Scientist: The target is the cytotoxic translational repressor of a toxin-antitoxin stability system from Actinomycetota.

Target sequence: MPTFETTPRFDRDFKKLTAEDRARFLKVVWDQFIPDLAAGRFRPGLRVKRVQGAPGVYEMTWAPDGRATWQYGPEQQPGTPHVIWRRVGTHAIFDPGPP

Starting nanobody, numbered sequentially along the chain: EVQLVESGGGVVQPGGSLRLSCAASGFTFSKNAMYWYRQAAGIERELIASIFSDGSPYYVKSVKGRFTISRDNSENTMYLQMNSLRAEDTGLYYCAKRAGGNEFVDFLNRGPPDYWGQGTLVTVSS

All structures and binding outcomes here are computed, not measured.

In the first round, binder S56 grazes target R22, while binder R110 lies against target M1 and W30 and hydrogen-bonds to W30's backbone. Does S56D+R110I outperform the starting design?

Colleague: No, it is predicted to underperform badly. No reliable pose emerges, so contacts cannot explain why.

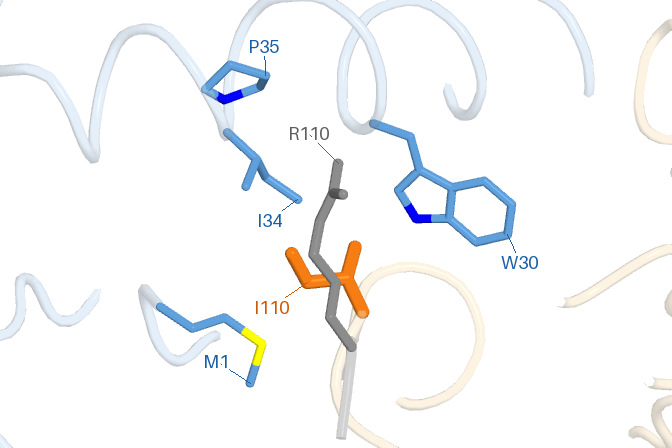
R110I is shown near target M1, W30 and I34, with the old side chain gray, the new one orange and target residues blue. The close-ups each come from a single predicted structure, whose polar contacts are dashed; the text follows the consensus of the predictions, so the two can differ.

Scientist: Binder N102 hydrogen-bonds to target T6 and D11, and binder S56 borders target R22. With S56R+N102E, should we expect improvement?

Colleague: No, expect a steep decline. The pose is uncertain, but both changes may bring like charges together: arginine near target R22, glutamate near target D11.

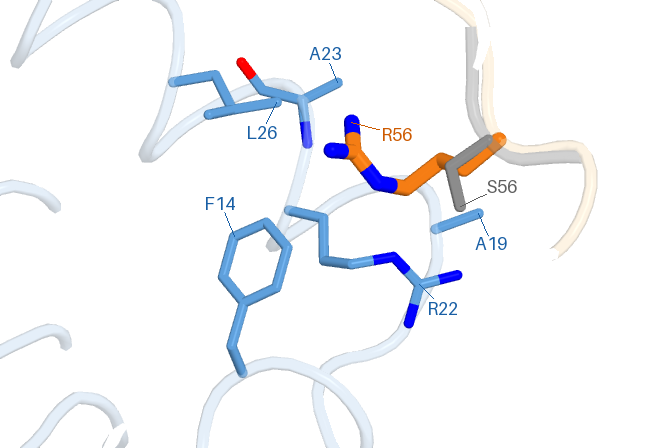
S56R is overlaid on the earlier pose, near target A19, R22 and A23.

Scientist: Binder A33, in CDR1, has no stable target contact. Suppose we change it along with S56, which skims target R22. Is A33L+S56I an upgrade?

Colleague: Yes, a large predicted upgrade, and both changes carry forward. Binder I56 settles against target A19 and R22, plausibly using the arginine's nonpolar stem. Binder L33 still lacks stable contact, though an indirect contribution is possible.

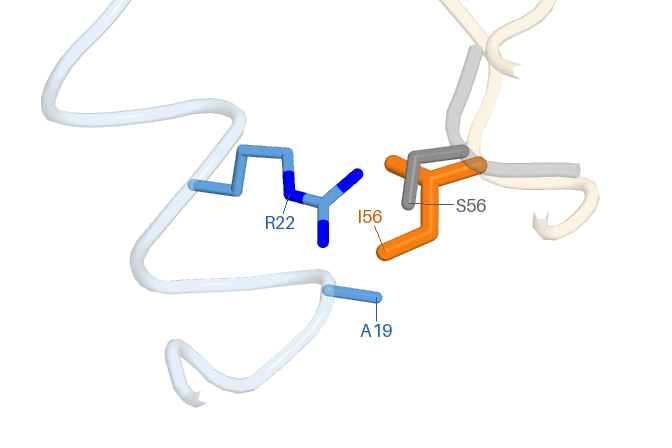
S56I is shown with target A19 and R22.

Scientist: Binder D54 forms a salt bridge with target R22, and binder V105 touches target F4 and E5. With D54Q+V105H, is binding tightened or loosened?

Colleague: Greatly loosened, by the prediction, with no dependable pose. Glutamine lacks the salt bridge's negative charge, a likely cost, though histidine may also fit poorly.

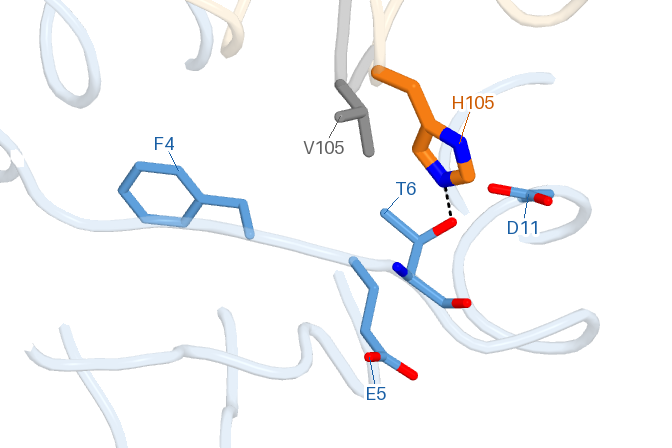
V105H is shown with target F4, E5 and T6.

Scientist: Binder I56 meets target A19 and R22, and binder L108 meets target F4, V29 and I34. Where does I56E+L108Y stand against the best design so far?

Colleague: Far behind in predicted binding, and the pose is unresolved. Glutamate may spoil nonpolar packing, or tyrosine may crowd the leucine's site.

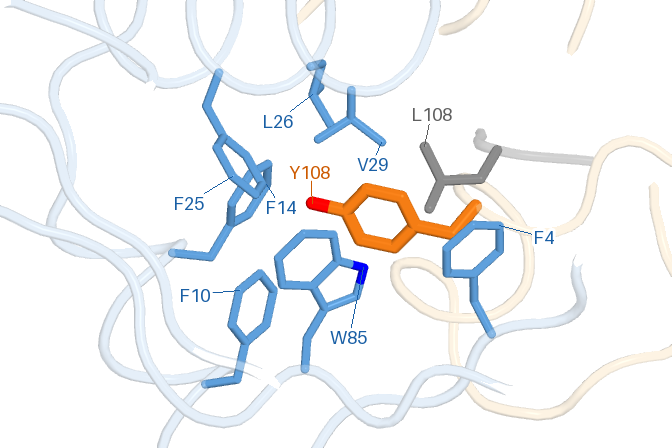
L108Y is shown with target F4, L26 and V29.

Scientist: Is the interaction likely to be reinforced by I56Y alone, at that same contact with target A19 and R22?

Colleague: No, it is predicted to stay about the same, so isoleucine remains. Tyrosine lies against target R22, A23 and L26, suggesting that this helix accepts different large, uncharged side chains.

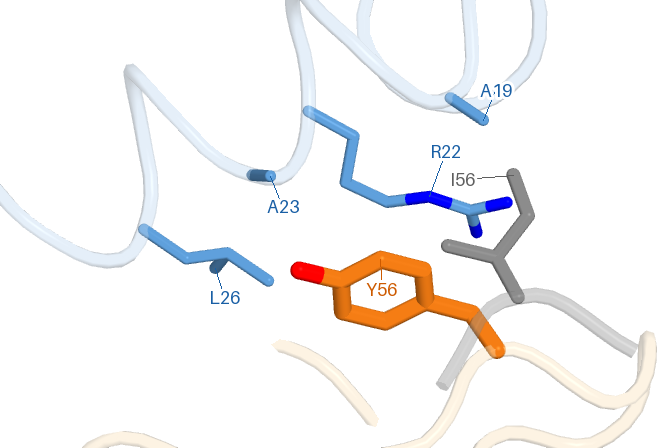
I56Y is shown with target A19, R22, A23 and L26.

Scientist: Binder Y58 has no stable contact, while binder R110 touches target M1 and W30 and bonds to the latter's backbone. Does Y58M+R110Q outperform the best design so far?

Colleague: Yes, it is predicted to, and both changes are kept. Binder M58 reaches target A23 and L26, and binder F52 gains target R22. Binder Q110 retains only the packing against target W30. Fuller coverage of the helix may outweigh the lost hydrogen bond, but neither change is isolated.

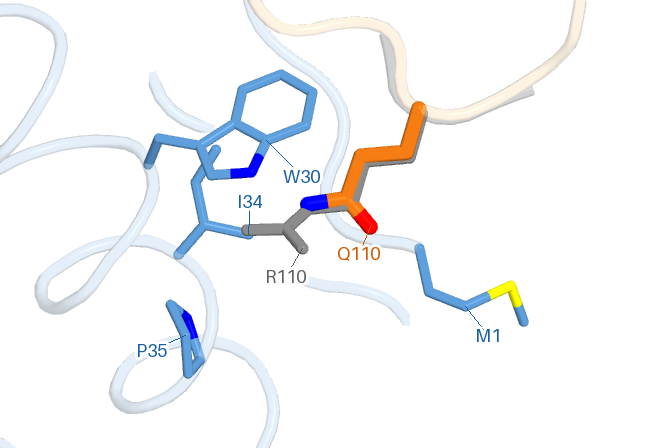
R110Q is shown with target M1, W30 and I34.

Scientist: If we introduce D54P, replacing the salt-bridge partner of target R22, should the binder improve?

Colleague: No, expect a sharp decline. Proline only brushes target R22, and binder F52 loses target F14 and R22, despite contacts gained by binder I56 and F107. The missing charge probably matters, and proline may also distort CDR2.

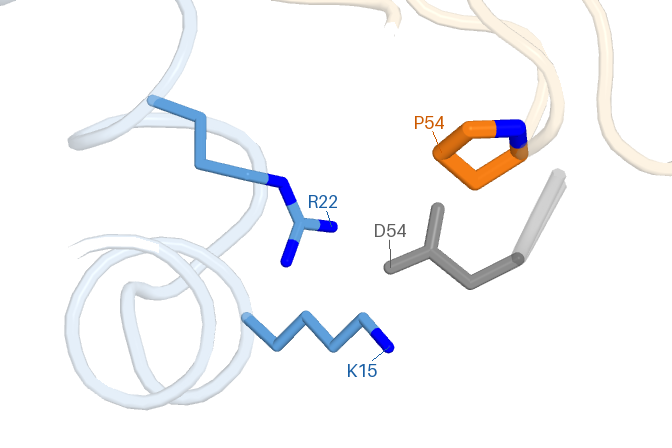
D54P is shown with target K15 and R22.

Scientist: Binder N109 hardly reaches target W30. Suppose we swap in N109Q. Is that an upgrade?

Colleague: Yes, a predicted upgrade, and it carries forward. Glutamine's contact with target W30 is just as marginal, so the contacts leave this gain unexplained.

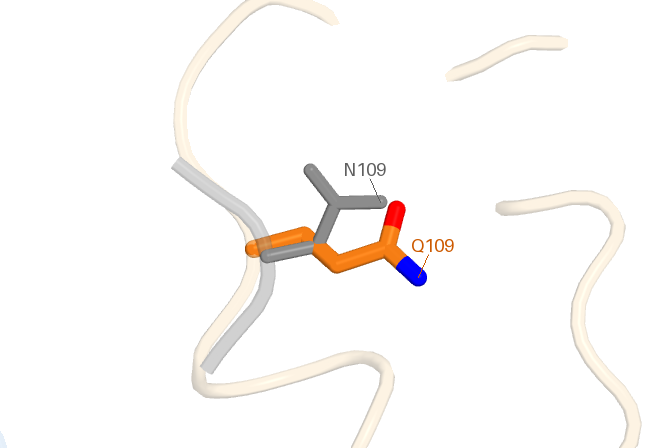
N109Q is shown with no target residue close enough to draw.

Scientist: Binder I56 rests on target A19 and R22, and binder Q110 now touches target M1 and W30. Does I56S+Q110N tighten or loosen binding?

Colleague: It loosens modelled binding considerably. Serine hydrogen-bonds to target R22, and asparagine keeps only target M1. Binder F52 and M58 lose target R22 and A23, respectively. The shorter side chains probably surrender more packing than a hydrogen bond repays.

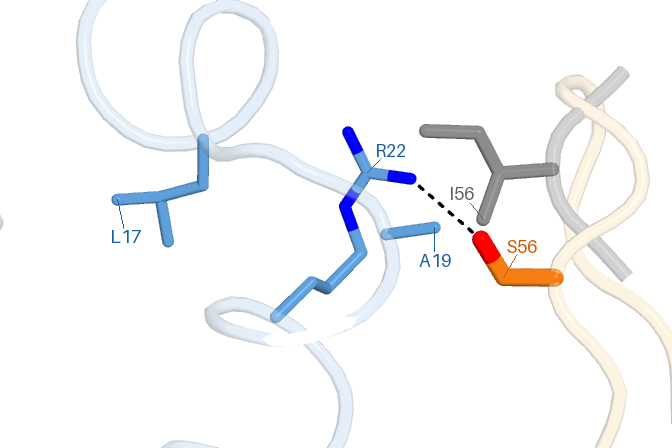
I56S is shown with target L17, A19 and R22.

Scientist: Binder F107 leans on target L26, and binder Q109 skims target W30. Where does F107V+Q109Y stand?

Colleague: Level with the best design so far in predicted binding, so it is not adopted. Valine keeps target L26 and adds a backbone hydrogen bond with target W30. Tyrosine meets target M1 and F4, bonding to F4's backbone. Binder M58 loses target A23 and binder Q110 loses target M1, perhaps cancelling those gains.

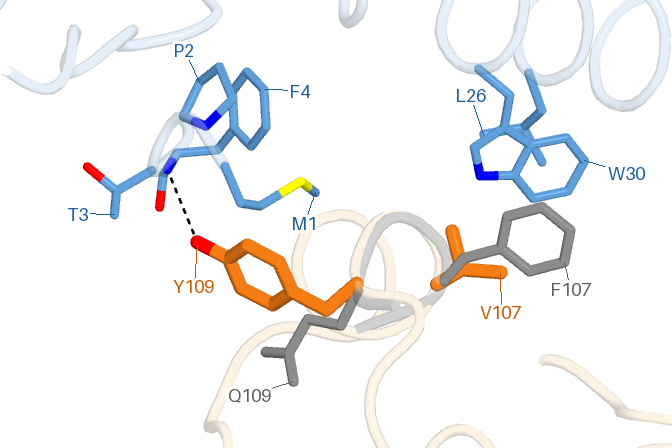
F107V+Q109Y is shown with target M1, F4, L26 and W30.

Scientist: Binder F104 nestles among target T6, F10, F14, F25, L26 and W85, and binder F107 also touches target L26. Is F104M+F107I likely to reinforce the interaction?

Colleague: No, it is predicted to undermine it severely. Isoleucine keeps target L26, but methionine reaches only target F14. Binder F52 also loses target R22, and binder L108 loses target I34. The likeliest cause is removing a flat ring from an aromatic pocket.

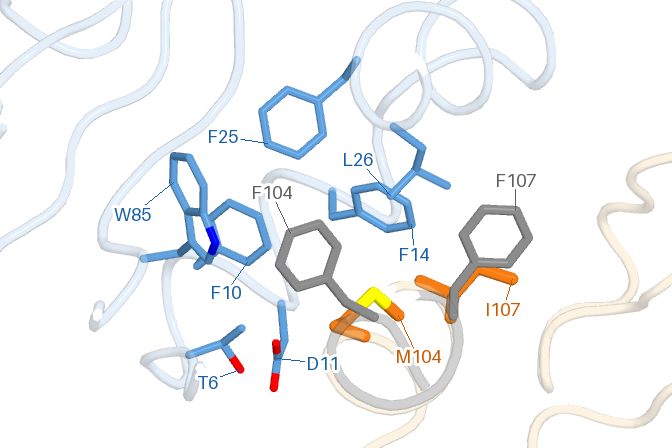
F104M+F107I is shown with target F10, F14, F25, L26 and W85.

Scientist: Next to binder F104 in that pocket, binder V105 touches target F4. Does F104P+V105I outperform the best design so far?

Colleague: No, its computed binding is far weaker. Isoleucine spans target F4, E5 and T6, but proline touches only target F10 and F14, and binder L108 trades target I34 for L26. Extra contact along the strand apparently cannot offset an underfilled pocket.

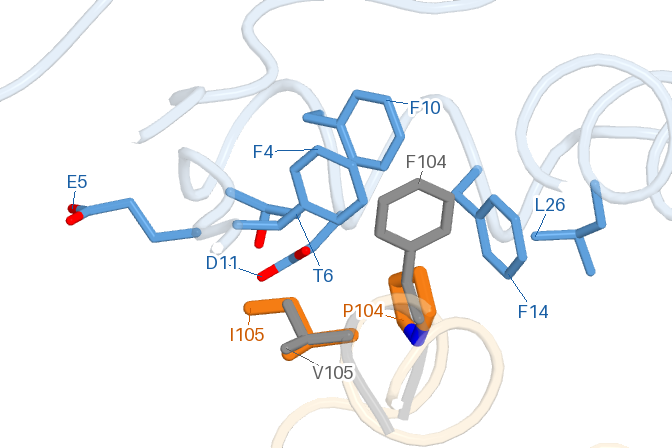
F104P+V105I is shown with target F4, E5, T6, F10 and F14.

Scientist: Binder I56 covers target A19 and R22, and binder N102 hydrogen-bonds to target T6 and D11. Should we expect improvement from I56S+N102G?

Colleague: No, expect a large decline. Serine again bonds to target R22, with the same losses at binder F52 and M58, while glycine makes no lasting contact. Lost packing and lost CDR3 hydrogen bonds could both contribute.

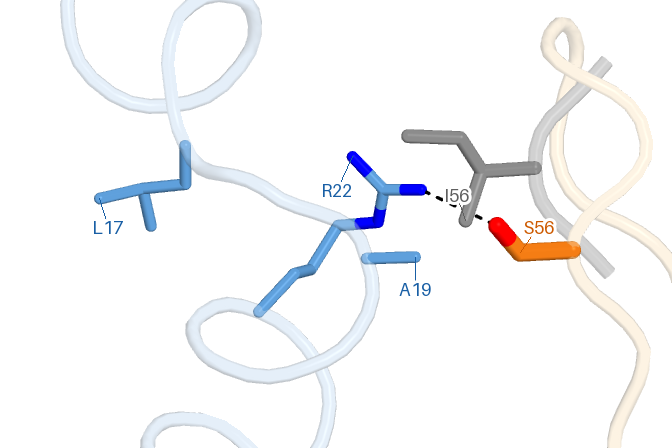
I56S is shown beside target L17, A19 and R22.

Scientist: Binder M58 currently touches target R22 and A23, and binder L108 touches target F4, V29 and I34. Would M58I+L108T be an upgrade?

Colleague: No, the prediction is more of a wash, and neither change is kept. Isoleucine covers target A23 and L26, while threonine retains only target F4. The leucine's other contacts may be dispensable, or isoleucine may compensate.

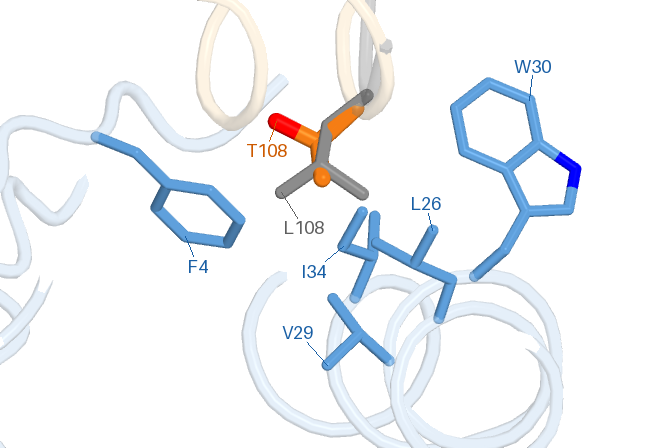
L108T is shown with target F4, V29 and I34.

Scientist: Binder D54 pairs with target R22, and binder Q110 lies against target M1 and W30. With D54S+Q110I, is binding tightened or loosened?

Colleague: Much loosened, the prediction suggests, with no trustworthy pose. Losing the salt bridge would fit the other replacements of binder D54, although isoleucine may share the blame.

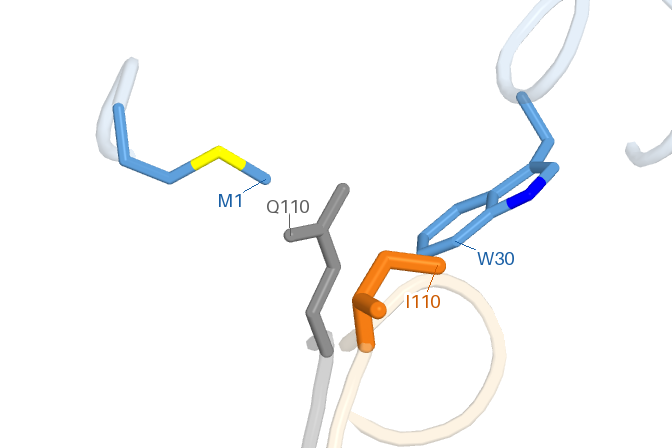
Q110I is overlaid on the earlier pose, near target M1 and W30.

Scientist: Binder F52 contacts target F14, R22 and L26, sharing the last with binder F107. Where does F52H+F107L stand?

Colleague: Far behind the best design so far in predicted binding. Histidine keeps target F14 and hydrogen-bonds to target R22, while leucine touches target F14 and L26. Binder I56, M58 and L108 each lose a contact. A smaller, more polar ring may support the surrounding packing poorly.

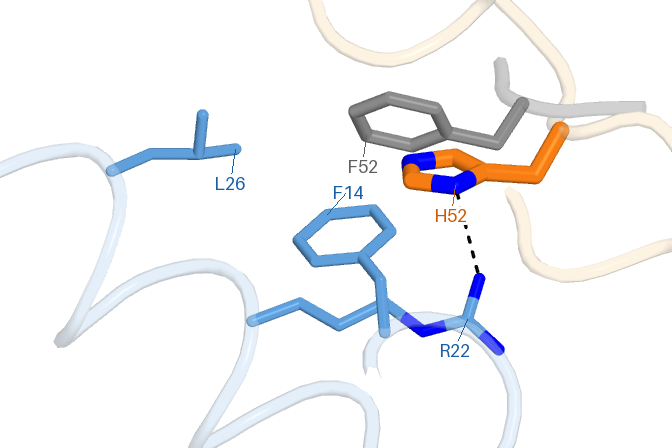
F52H is shown with target F14, R22 and L26.

Scientist: Is F52S alone, replacing the ring against target F14, R22 and L26, likely to reinforce the interaction?

Colleague: No, expect it to be heavily undermined. Serine holds no stable contact, and binder V105 loses target F4. This single change suggests that the site needs nonpolar bulk.

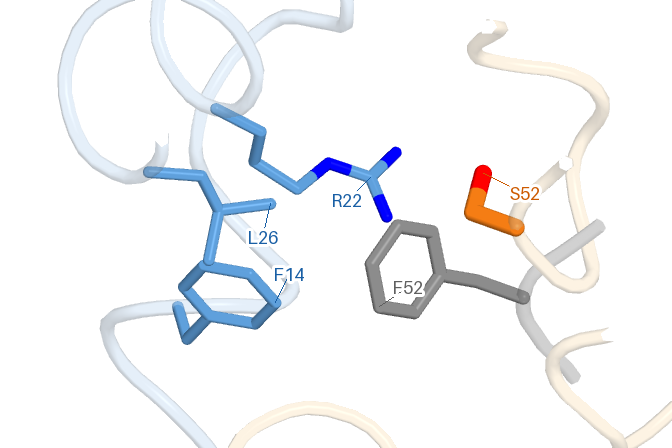
F52S is shown with target F14, R22 and L26.

Scientist: Binder D54 bridges to target R22, and binder F104 fills the pocket around target F10, F14, F25 and W85. Does D54H+F104G outperform the best design so far?

Colleague: No, it is predicted to fall far short, without a credible pose. Removing both the negative charge and the pocket's ring plausibly costs two anchors at once.

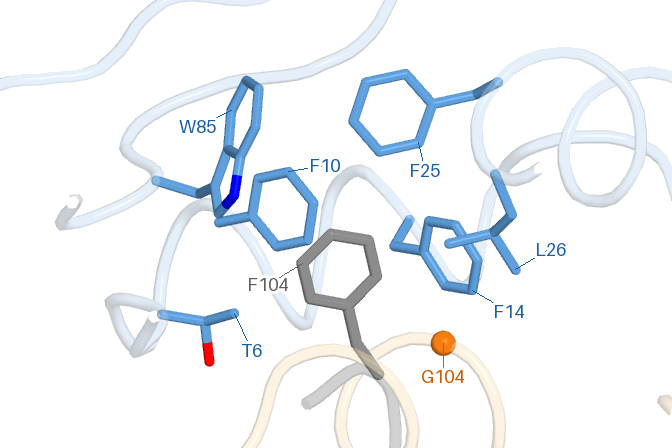
F104G is shown with target T6, F10, F14, F25, L26 and W85.

Scientist: Which design is best overall?

Colleague: The one carrying A33L+S56I+Y58M+N109Q+R110Q. It is predicted to bind far better than the start, with a confidently modelled interface.

Its sequence: EVQLVESGGGVVQPGGSLRLSCAASGFTFSKNLMYWYRQAAGIERELIASIFSDGIPMYVKSVKGRFTISRDNSENTMYLQMNSLRAEDTGLYYCAKRAGGNEFVDFLQQGPPDYWGQGTLVTVSS

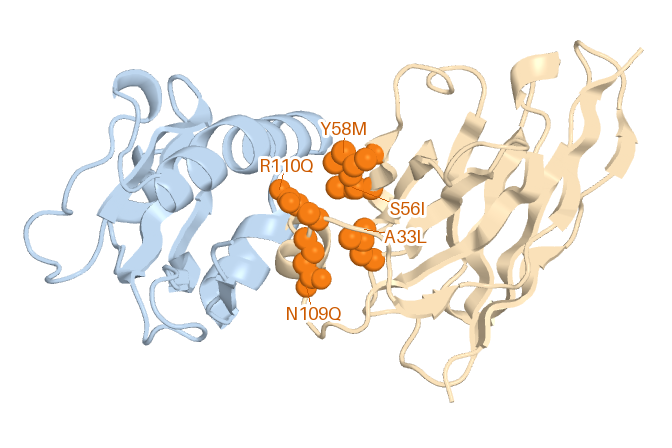
The final complex shows the target in pale blue and the binder in pale orange, with side chains that differ from the start as orange spheres.

Scientist: What does this target want from a binder?

Colleague: In CDR2, the predictions favor phenylalanine at binder position 52 against target F14, R22 and L26, and aspartate at binder position 54 paired with target R22. They also favor sizeable, uncharged side chains along that helix: isoleucine or tyrosine at binder position 56, and methionine or perhaps isoleucine at 58.

In CDR3, they favor binder F104 in the aromatic pocket and binder N102 bonded to target T6 and D11, though that evidence comes from paired changes. Glutamine at binder positions 109 and 110 does well, for less clear reasons. Binder positions 107 and 108 tolerate smaller residues in some combinations.

The predictions argue against losing the binder's charge at 54, shrinking its rings at 52 or 104, and probably placing serine or a charge at 56. Trading broad packing against the helix for a single hydrogen bond also looks unfavorable.